# Shaping a nanobody against a fungal ABM domain

The target is an ABM domain-containing protein from the fungal family Phaeosphaeriaceae, and the sequence used may be just one domain of it. Its site combines a helical surface with a neighbouring loop and strand.

Target sequence: MAASATPQAAITTSVHVKVIVDPVNTAAFLAALKRAQTVVTALPESVSWELYHKPEAPGEFRYTENWNASLEWIMAAAAENEACQEYFATTEKMLIKPREMEVWTRMDGDGWVVLKE

The binder is a nanobody, with three variable loops (CDR1 to CDR3) on a supporting framework.

Starting sequence: EVQLVESGGGLVQAGGSLRLSCAASGFAFSPYMMYWYRQAPGKEREWVAAISLGGRTYYADSVKGRFTISRDNSKNTVYLQMNSLKPEDTAVYYCNVFTEISSGTYVMYWGQGTQVTVSS

Structure prediction before any mutation:
Amino acid sequence: MAASATPQAAITTSVHVKVIVDPVNTAAFLAALKRAQTVVTALPESVSWELYHKPEAPGEFRYTENWNASLEWIMAAAAENEACQEYFATTEKMLIKPREMEVWTRMDGDGWVVLKE
Amino acid sequence: EVQLVESGGGLVQAGGSLRLSCAASGFAFSPYMMYWYRQAPGKEREWVAAISLGGRTYYADSVKGRFTISRDNSKNTVYLQMNSLKPEDTAVYYCNVFTEISSGTYVMYWGQGTQVTVSS
């Protein structure tokens, strides 16, 4: 089995979104998020997508989106996509506070990226 | 403190025009994205238009050709020129911004809305 290292000279952007949902809205929120996730991950520029929660803090979620694209490209793609815009519009009433998005650049080089098979 | 104040709403007859404004303040940076949404009575809030910091514009199909979004970065203000208004455009119109609050951290903020009523 060969170690898989695909050389990709792209700007890699990691978007970390923190969402705090009133727990009563969890099912509706996750349904809306799934629709957005489906559209996002269908884009070739999307590399990976993960959802996290804290069992001790119902309603608190974090999802990560890793992209081979700049933030500007990502935001333009979301603006052009009706499913992404619907997600923002319908979920606003479900949140306890405004959603936060952190933007990071992946450190490439010096062995900081390890992709296991 | 971030504040978004919509204005320019009112009562207008079908076929008429209105220009909405939303003045945004309390930011360290010009908002990255500015949006208009609307919500008719008994319906879910729906997206109408967006404009990027660089001026690129986006529109929902239901308003293309009739509505124009623009922004003035020196005033941190977004506008919505609404022409050829129809009764189905009746709604509360909200501005929404996507803006950086600290290095690398972005938040979406909503305004309080302005009423647009289109009579036949």
């Amino acid at each position: 089995m060969a170690a898989s290292a695909t050389p990709q000279a792209a700007i890699t952007t990691s978007v970390h979104v923190k969402v705090i949902v009133d727990p009563v809205n969890t099912a509706a929120f996750l349904a809306a998020l799934k629709r957005a996730q489906t559209v996002v991950t269908a884009l070739p520029e999307s590399v990976s997508w993960e959802l996290y929660h804290k069992p001790e803090a119902p309603g608190e979620f974090r999802y990560t989106e890793n992209w081979n694209a700049s933030l500007e490209w990502i935001m333009a793609a979301a603006a052009e996509n009706e499913a992404c815009q619907e997600y923002f519009a319908t979920t606003e009433k479900m949140l306890i506070k405004p959603r936060e998005m952190e933007v990071w650049t992946r450190m490439d080089g010096d062995g900081w990226v390890v992709l296991k098979e | 403190e971030v504040q978004l104040v919509e204005s320019g709403g009112g009562l207008v007859q079908a076929g008429g025009s209105l220009r909405l404004s939303c003045a945004a303040s309390g930011f360290a940076f010009s908002p990255y994205m500015m949006y208009w949404y609307r919500q008719a009575p008994g319906k879910e809030r729906e997206w109408v238009a967006a404009i990027s910091l660089g001026g690129r514009t986006y529109y929902a199909d239901s308003v293309k050709g009739r509505f124009t979004i623009s922004r003035d970065n020196s005033k941190n203000t977004v506008y919505l020129q609404m022409n050829s208004l129809k009764p189905e455009d009746t709604a509360v119109y909200y501005c929404n911004v996507f803006t950086e609050i600290s290095s690398g951290t972005y938040v979406m903020y909503w305004g309080q809305g302005t009423q647009v009523t289109v009579s036949s």

Residues are numbered sequentially along each chain, not by an antibody scheme. All structures and binding outcomes here are model predictions, and experiments might show something different. Each variant is made from, and compared with, the best design so far, called the template. Mutations are always in the binder.

## CDR3 and the Met75 patch

What happens when phenylalanine 98 goes to glycine and glycine 104 to arginine? The variant scores far below the template, and no reliable complex is predicted. In the template, Phe98 rests against target Met75 and Met101, while Gly104 makes a backbone hydrogen bond with target Val103. Removing the ring could leave a cavity, and arginine could crowd the backbone pairing, but their effects cannot be separated.

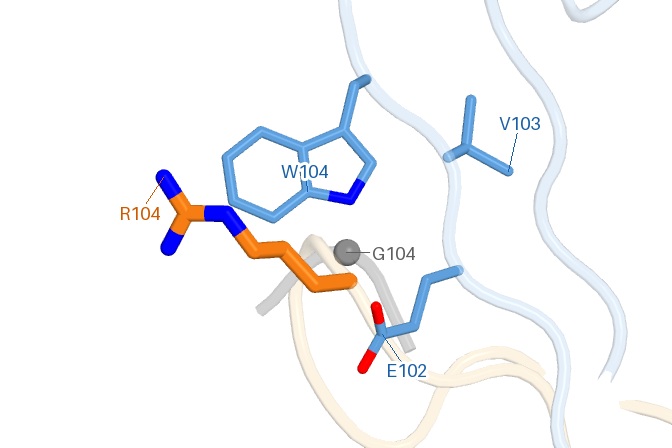
Glycine 104 to arginine near target Glu102, Val103 and Trp104, with the old side chain gray, the new one orange and the target blue. Throughout, dashed lines are the polar contacts of just the one model drawn; the discussion ignores those that don't recur across predictions.

How does phenylalanine 98 to isoleucine fare alone? It scores about level with the template, which stays in place. Isoleucine touches the same two target methionines, suggesting that a nonpolar side chain can serve here without being aromatic.

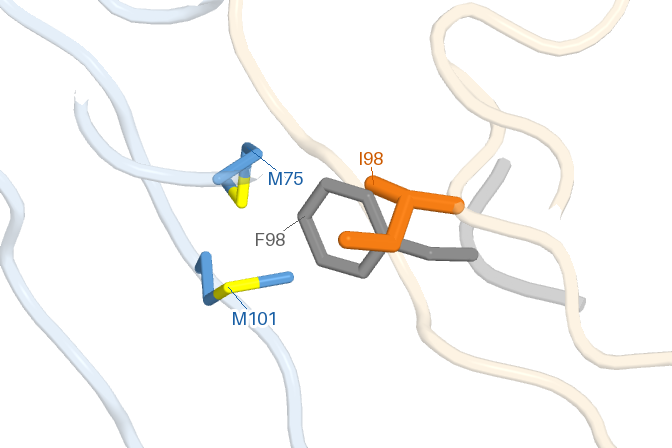
Phenylalanine 98 to isoleucine beside target Met75 and Met101.

What about tyrosine 32 to leucine with phenylalanine 98 to leucine? This pair scores above the template and replaces it. Leu98 keeps both methionine contacts. Tyr32 touches target Leu71, Glu72 and Met75 and hydrogen-bonds to the Glu72 backbone, whereas Leu32 keeps only Leu71. Elsewhere, binder Met108 gains packing and a backbone hydrogen bond with target Arg99. The smaller side chains may let CDR3 settle along the strand, though neither can be credited alone.

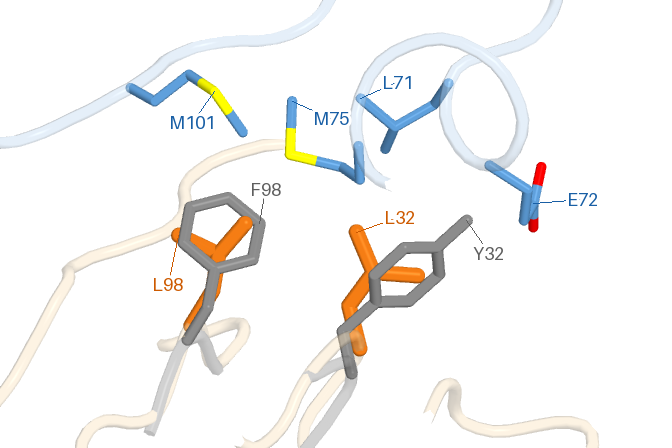
Tyrosine 32 to leucine and phenylalanine 98 to leucine, with target Leu71, Glu72, Met75 and Met101.

## CDR2 and the strand edge

Where do tyrosine 58 to aspartate and tyrosine 109 to phenylalanine lead? They score below the template. Tyr58 lies against target Ala76 and Glu80; aspartate loses the alanine and puts a negative charge beside the glutamate, which is probably repulsive. Phe109 gives up a faint contact with target Pro98, and the backbone bond from binder Met108 to target Arg99 disappears. New CDR2 contacts with target Glu72 and Ala76 apparently do not compensate.

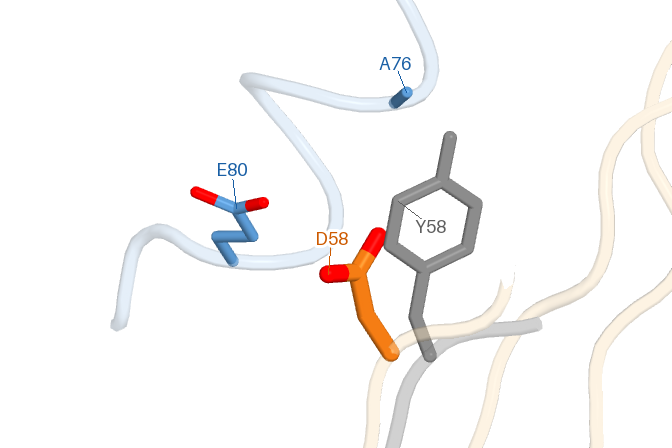
Tyrosine 58 to aspartate next to target Ala76 and Glu80.

What does tyrosine 106 to methionine do? The variant scores below the template. Tyr106 spans target Leu71, Met101 and Val103, and its backbone hydrogen-bonds to Met101. Methionine keeps that bond but no longer reaches Val103, and binder Leu32 loses target Leu71. Although the framework gains contacts, a slender chain seems to cover this nonpolar patch less well than a broad ring.

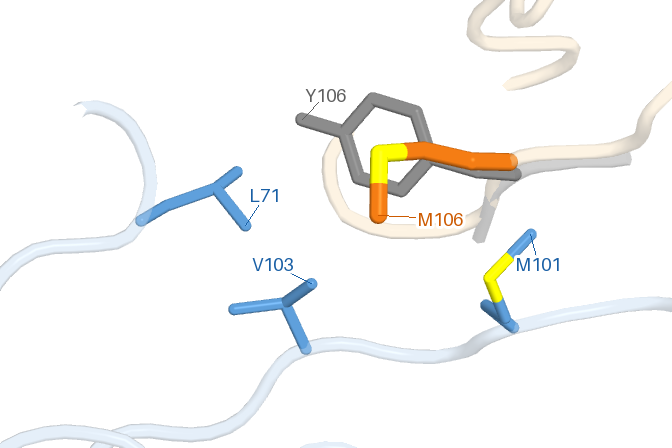
Tyrosine 106 to methionine among target Leu71, Met101 and Val103.

And valine 107 to glutamine? It scores far below the template, with no convincing bound arrangement. Val107 sits against target Pro98. Valine is compact, nonpolar and well suited to an extended backbone, so a longer, polar glutamine may upset both the packing and the loop's shape.

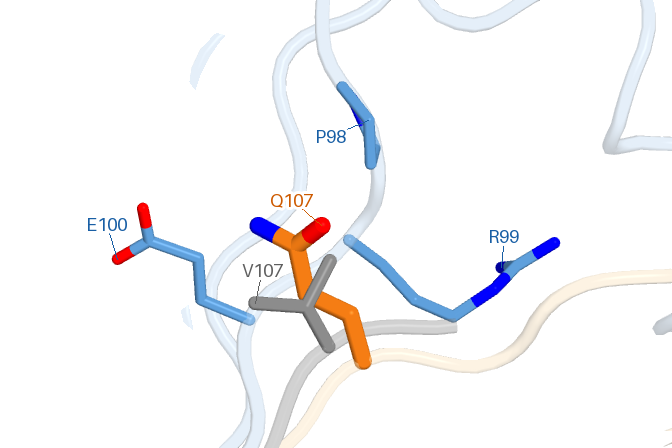
Valine 107 to glutamine near target Pro98, Arg99 and Glu100.

How do tyrosine 58 to aspartate and tyrosine 106 to proline perform together? Their variant scores far below the template and cannot be placed confidently on the target. Proline has neither an aromatic ring nor a backbone NH, so it would plausibly disrupt both the packing and the pairing at target Met101. Aspartate near target Glu80 may add to the cost.

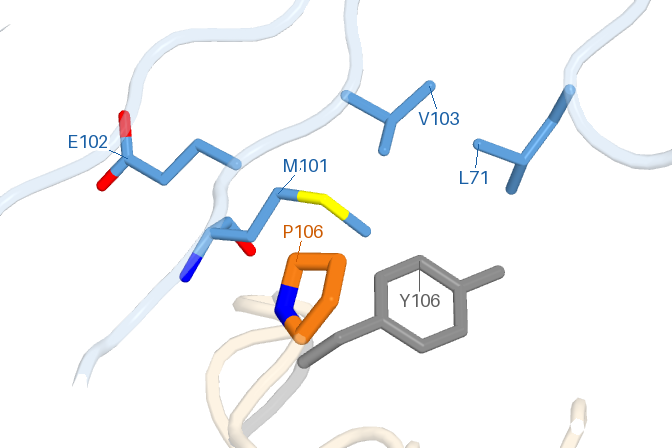
Tyrosine 106 to proline, with the variant laid onto the earlier design's pose beside target Leu71, Met101, Glu102 and Val103.

## The helix face and the CDR3 turn

What comes of alanine 28 to threonine, methionine 33 to tyrosine and serine 103 to proline? The trio scores above the template and is carried forward. Positions 28 and 103 make no lasting target contact before or after, and Tyr33 meets target Met75 as methionine does. Binder Tyr58 gains target Ala79, while binder Leu98 loses target Met101. The ring may fit the helix better, or proline may steady the CDR3 turn, but the contacts do not settle it.

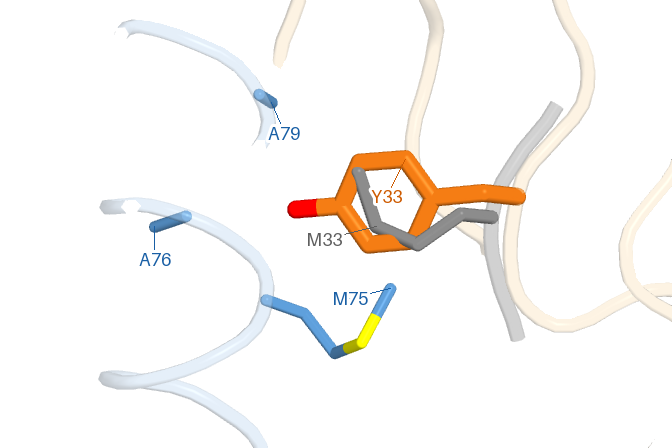
Methionine 33 to tyrosine facing target Met75, Ala76 and Ala79.

What if tyrosine 33 goes to phenylalanine and isoleucine 101 to phenylalanine? The result scores far below the template. Phe33 keeps target Met75 and adds Ala76, but Phe101 loses isoleucine's light touch on target Glu100. Despite some gains elsewhere, binder Leu32, Thr105 and Val107 lose their respective contacts with target Met75, Glu100 and Pro98, suggesting that the loops sit less snugly.

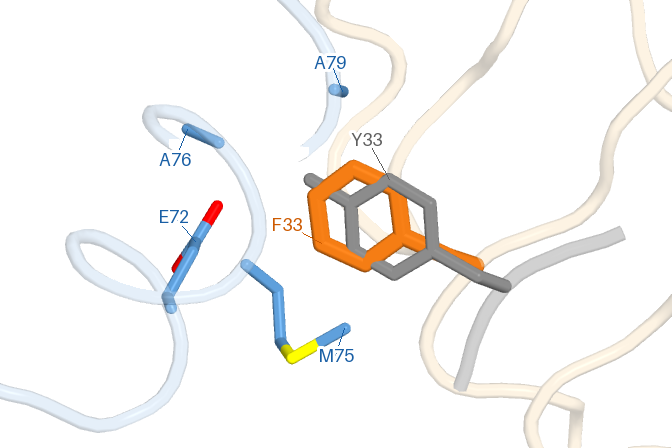
Tyrosine 33 to phenylalanine near target Glu72, Met75, Ala76 and Ala79.

How much does threonine 105 to asparagine matter? This single mutation scores far below the template. Thr105 leans on target Glu100, whereas asparagine only grazes Met101 and Glu102, and binder Val107 loses Glu100 too. Threonine branches right next to the backbone, a shape that favors strands and may keep this stretch aligned with the target.

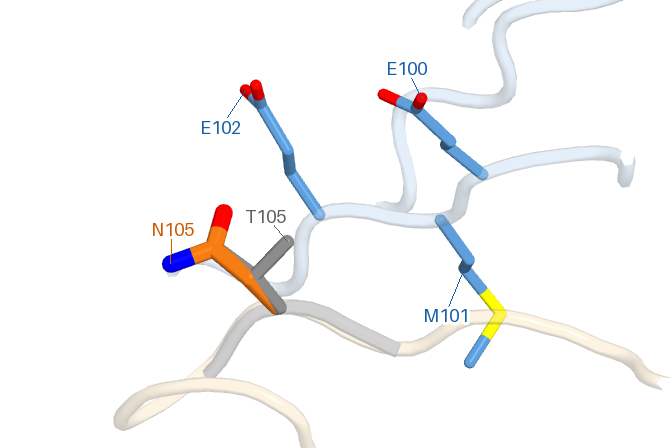
Threonine 105 to asparagine along target Glu100, Met101 and Glu102.

What follows from leucine 32 to arginine, tyrosine 58 to arginine and threonine 105 to leucine? Together they score below the template. Arg32 still meets target Met75, and Arg58 forms a salt bridge with target Glu80 while losing Ala79. Leu105 only brushes the strand, binder Val107 again loses target Glu100, and binder Met108 loses its bond to target Arg99. Looser strand pairing may outweigh the new charge pair.

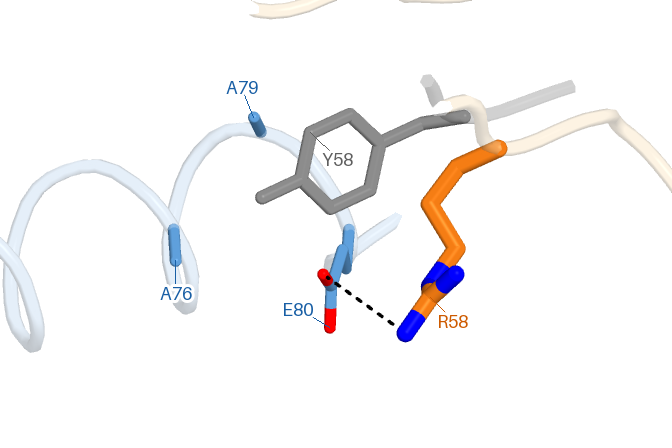
Tyrosine 58 to arginine beside target Ala76, Ala79 and Glu80.

## The CDR3 strand and its neighbours

What is the effect of tyrosine 106 to phenylalanine with tyrosine 109 to phenylalanine? Losing the two hydroxyls yields a variant that scores far below the template. Phe106 keeps all of tyrosine's contacts, but Phe109 leaves target Pro98, and binder Leu32 leaves target Met75. The bond between binder Met108 and target Arg99 vanishes, as in the earlier Phe109 variant. That casts suspicion on position 109 without isolating it.

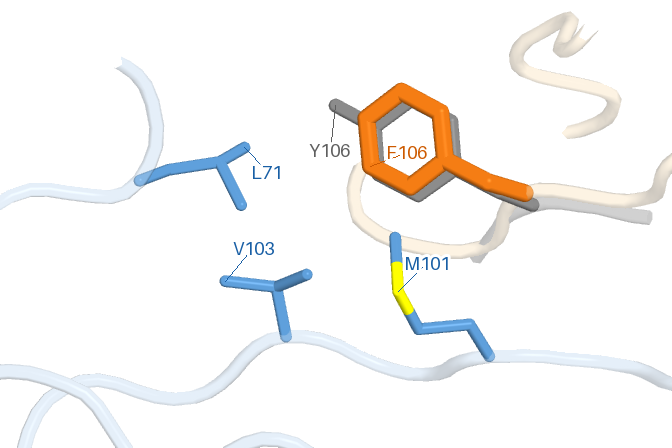
Tyrosine 106 to phenylalanine against target Leu71, Met101 and Val103.

How about tyrosine 33 to leucine, leucine 98 to methionine and tyrosine 106 to aspartate? The combination scores far below the template, and the nanobody shifts position. Residues 33 and 98 both leave target Met75, and Asp106 abandons the nonpolar patch, barely reaching target Glu100. Salt bridges to target Glu80 and Lys93 also break. Burying a charge in that patch would be costly, which may help explain the move.

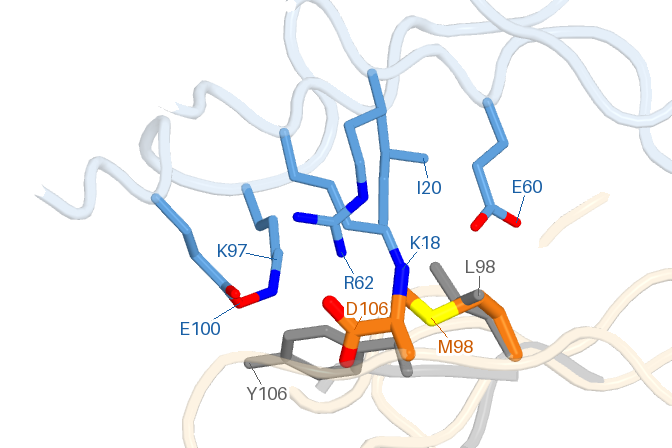
Tyrosine 106 to aspartate and leucine 98 to methionine, with the old binder laid onto the new pose near target Lys18, Ile20, Glu60, Arg62, Lys97 and Glu100.

Where does tyrosine 106 to tryptophan, paired with methionine 108 to leucine, land? It scores far below the template, without a dependable model of the complex. Tryptophan may be too bulky for the space tyrosine fills, or branched leucine may not fit where Met108 lies against target Phe88 and Arg99.

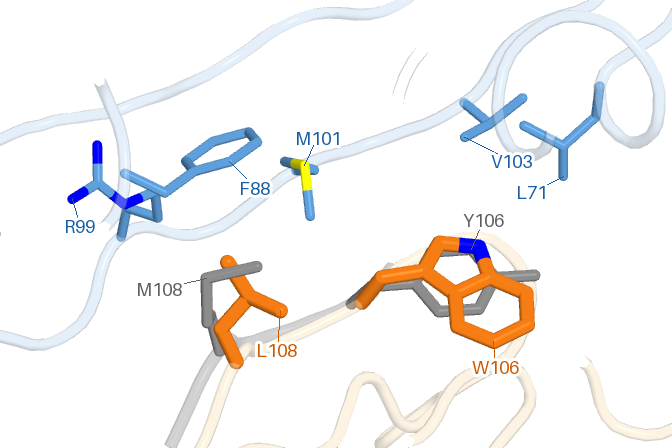
Tyrosine 106 to tryptophan and methionine 108 to leucine, with target Leu71, Phe88, Arg99, Met101 and Val103.

What does tyrosine 33 to phenylalanine do by itself? It scores below the template. The ring again touches target Met75 and Ala76, but binder Leu32 loses Met75 and binder Arg56 loses its salt bridge to target Glu80. Tyrosine's hydroxyl may help position the ring, though it shows no hydrogen bond to the target. The milder drop suggests that Phe101 adds to the loss in the earlier pair.

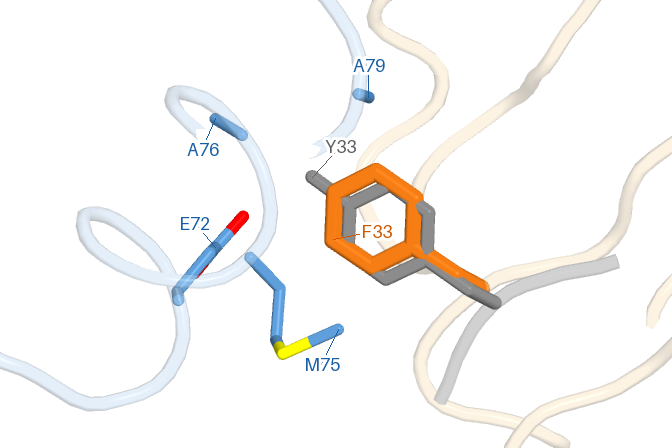
Tyrosine 33 to phenylalanine alone, with target Glu72, Met75, Ala76 and Ala79.

What about glycine 104 to glutamate, tyrosine 106 to phenylalanine and valine 107 to isoleucine? This variant scores far below the template, and its placement is uncertain. All three positions line the target strand. Glycine can adopt backbone angles that other residues resist, and both variants replacing it lack a reliable complex, but each carries other mutations too.

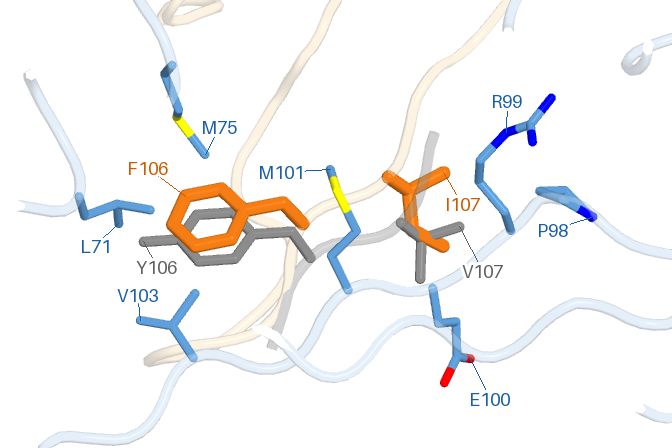
Tyrosine 106 to phenylalanine and valine 107 to isoleucine, with target Leu71, Met75, Pro98 through Met101, and Val103.

How does glutamate 100 to arginine in the binder turn out? It scores above the template and takes its place. Neither side chain touches the target steadily, so contacts do not explain the gain. A positive charge might suit the acidic target strand from a distance, or influence the loop's own shape.

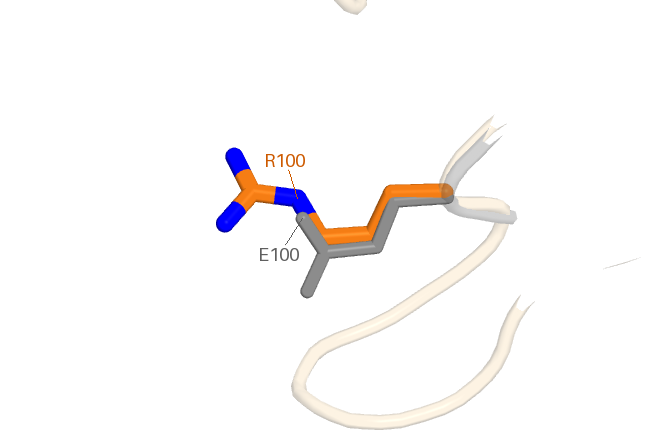
Glutamate 100 to arginine in the binder, with no target residue close enough to be drawn.

What does tyrosine 106 to alanine bring? The variant scores far below the template. The backbone bond to target Met101 survives, but packing against Leu71, Met101 and Val103 is gone. Binder Arg56 and Thr105 also lose target Glu80 and Glu100, while the framework gains contacts with Gln85. Backbone pairing alone appears insufficient here.

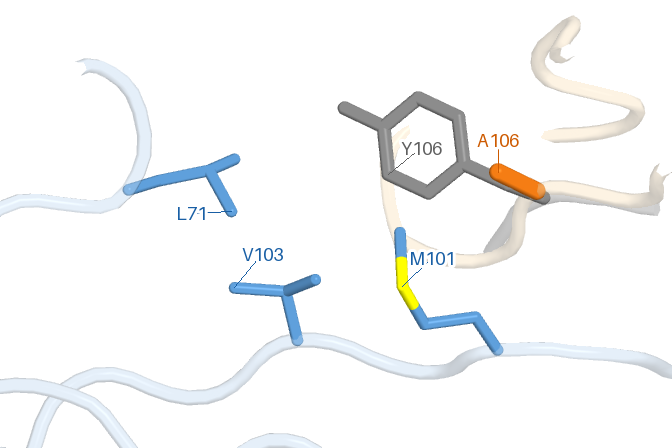
Tyrosine 106 to alanine facing target Leu71, Met101 and Val103.

## The whole interface

The best design carries Thr28, Leu32, Tyr33, Leu98, Arg100 and Pro103. It scores far above the starting nanobody, and its interface is predicted with confidence.

Final sequence: EVQLVESGGGLVQAGGSLRLSCAASGFTFSPLYMYWYRQAPGKEREWVAAISLGGRTYYADSVKGRFTISRDNSKNTVYLQMNSLKPEDTAVYYCNVLTRISPGTYVMYWGQGTQVTVSS

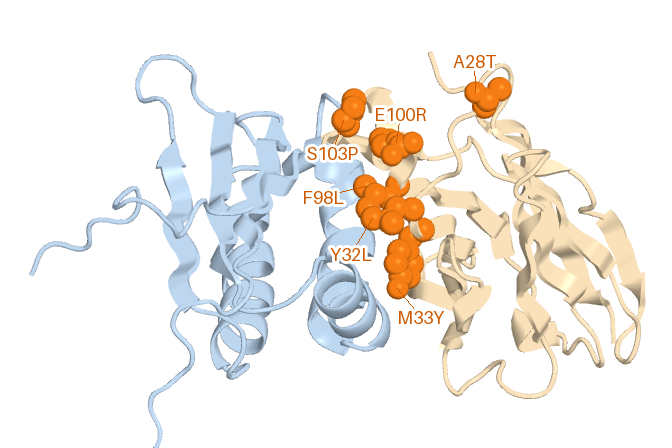
The final complex, with the target pale blue, the binder pale orange and side chains that differ from the start as orange spheres.

The predictions favor a CDR3 that pairs along the target strand, with binder Gly104, Tyr106 and Met108 making backbone bonds to target Val103, Met101 and Arg99. Tyr106 supplies a broad ring over target Leu71, Met101 and Val103, and every variant replacing it scores lower. Short, branched Thr105 and Val107 suit target Glu100 and Pro98, while Tyr109 may help secure the pairing.

On the helical side, target Met75 takes nonpolar packing from binder Leu32, Tyr33 and Leu98, with tyrosine preferred over phenylalanine at 33. Binder Tyr58 covers target Ala79 and Glu80. Around the rim, binder Arg56, Glu44 and Arg45 form modelled salt bridges with target Glu80, Lys93 and Glu92, respectively. Away from direct contact, arginine is favored over glutamate at binder position 100.

The predictions argue against shrinking residue 106, placing polar amides at 105 or 107, and, less conclusively, replacing Gly104 or bringing a negative charge near target Glu80.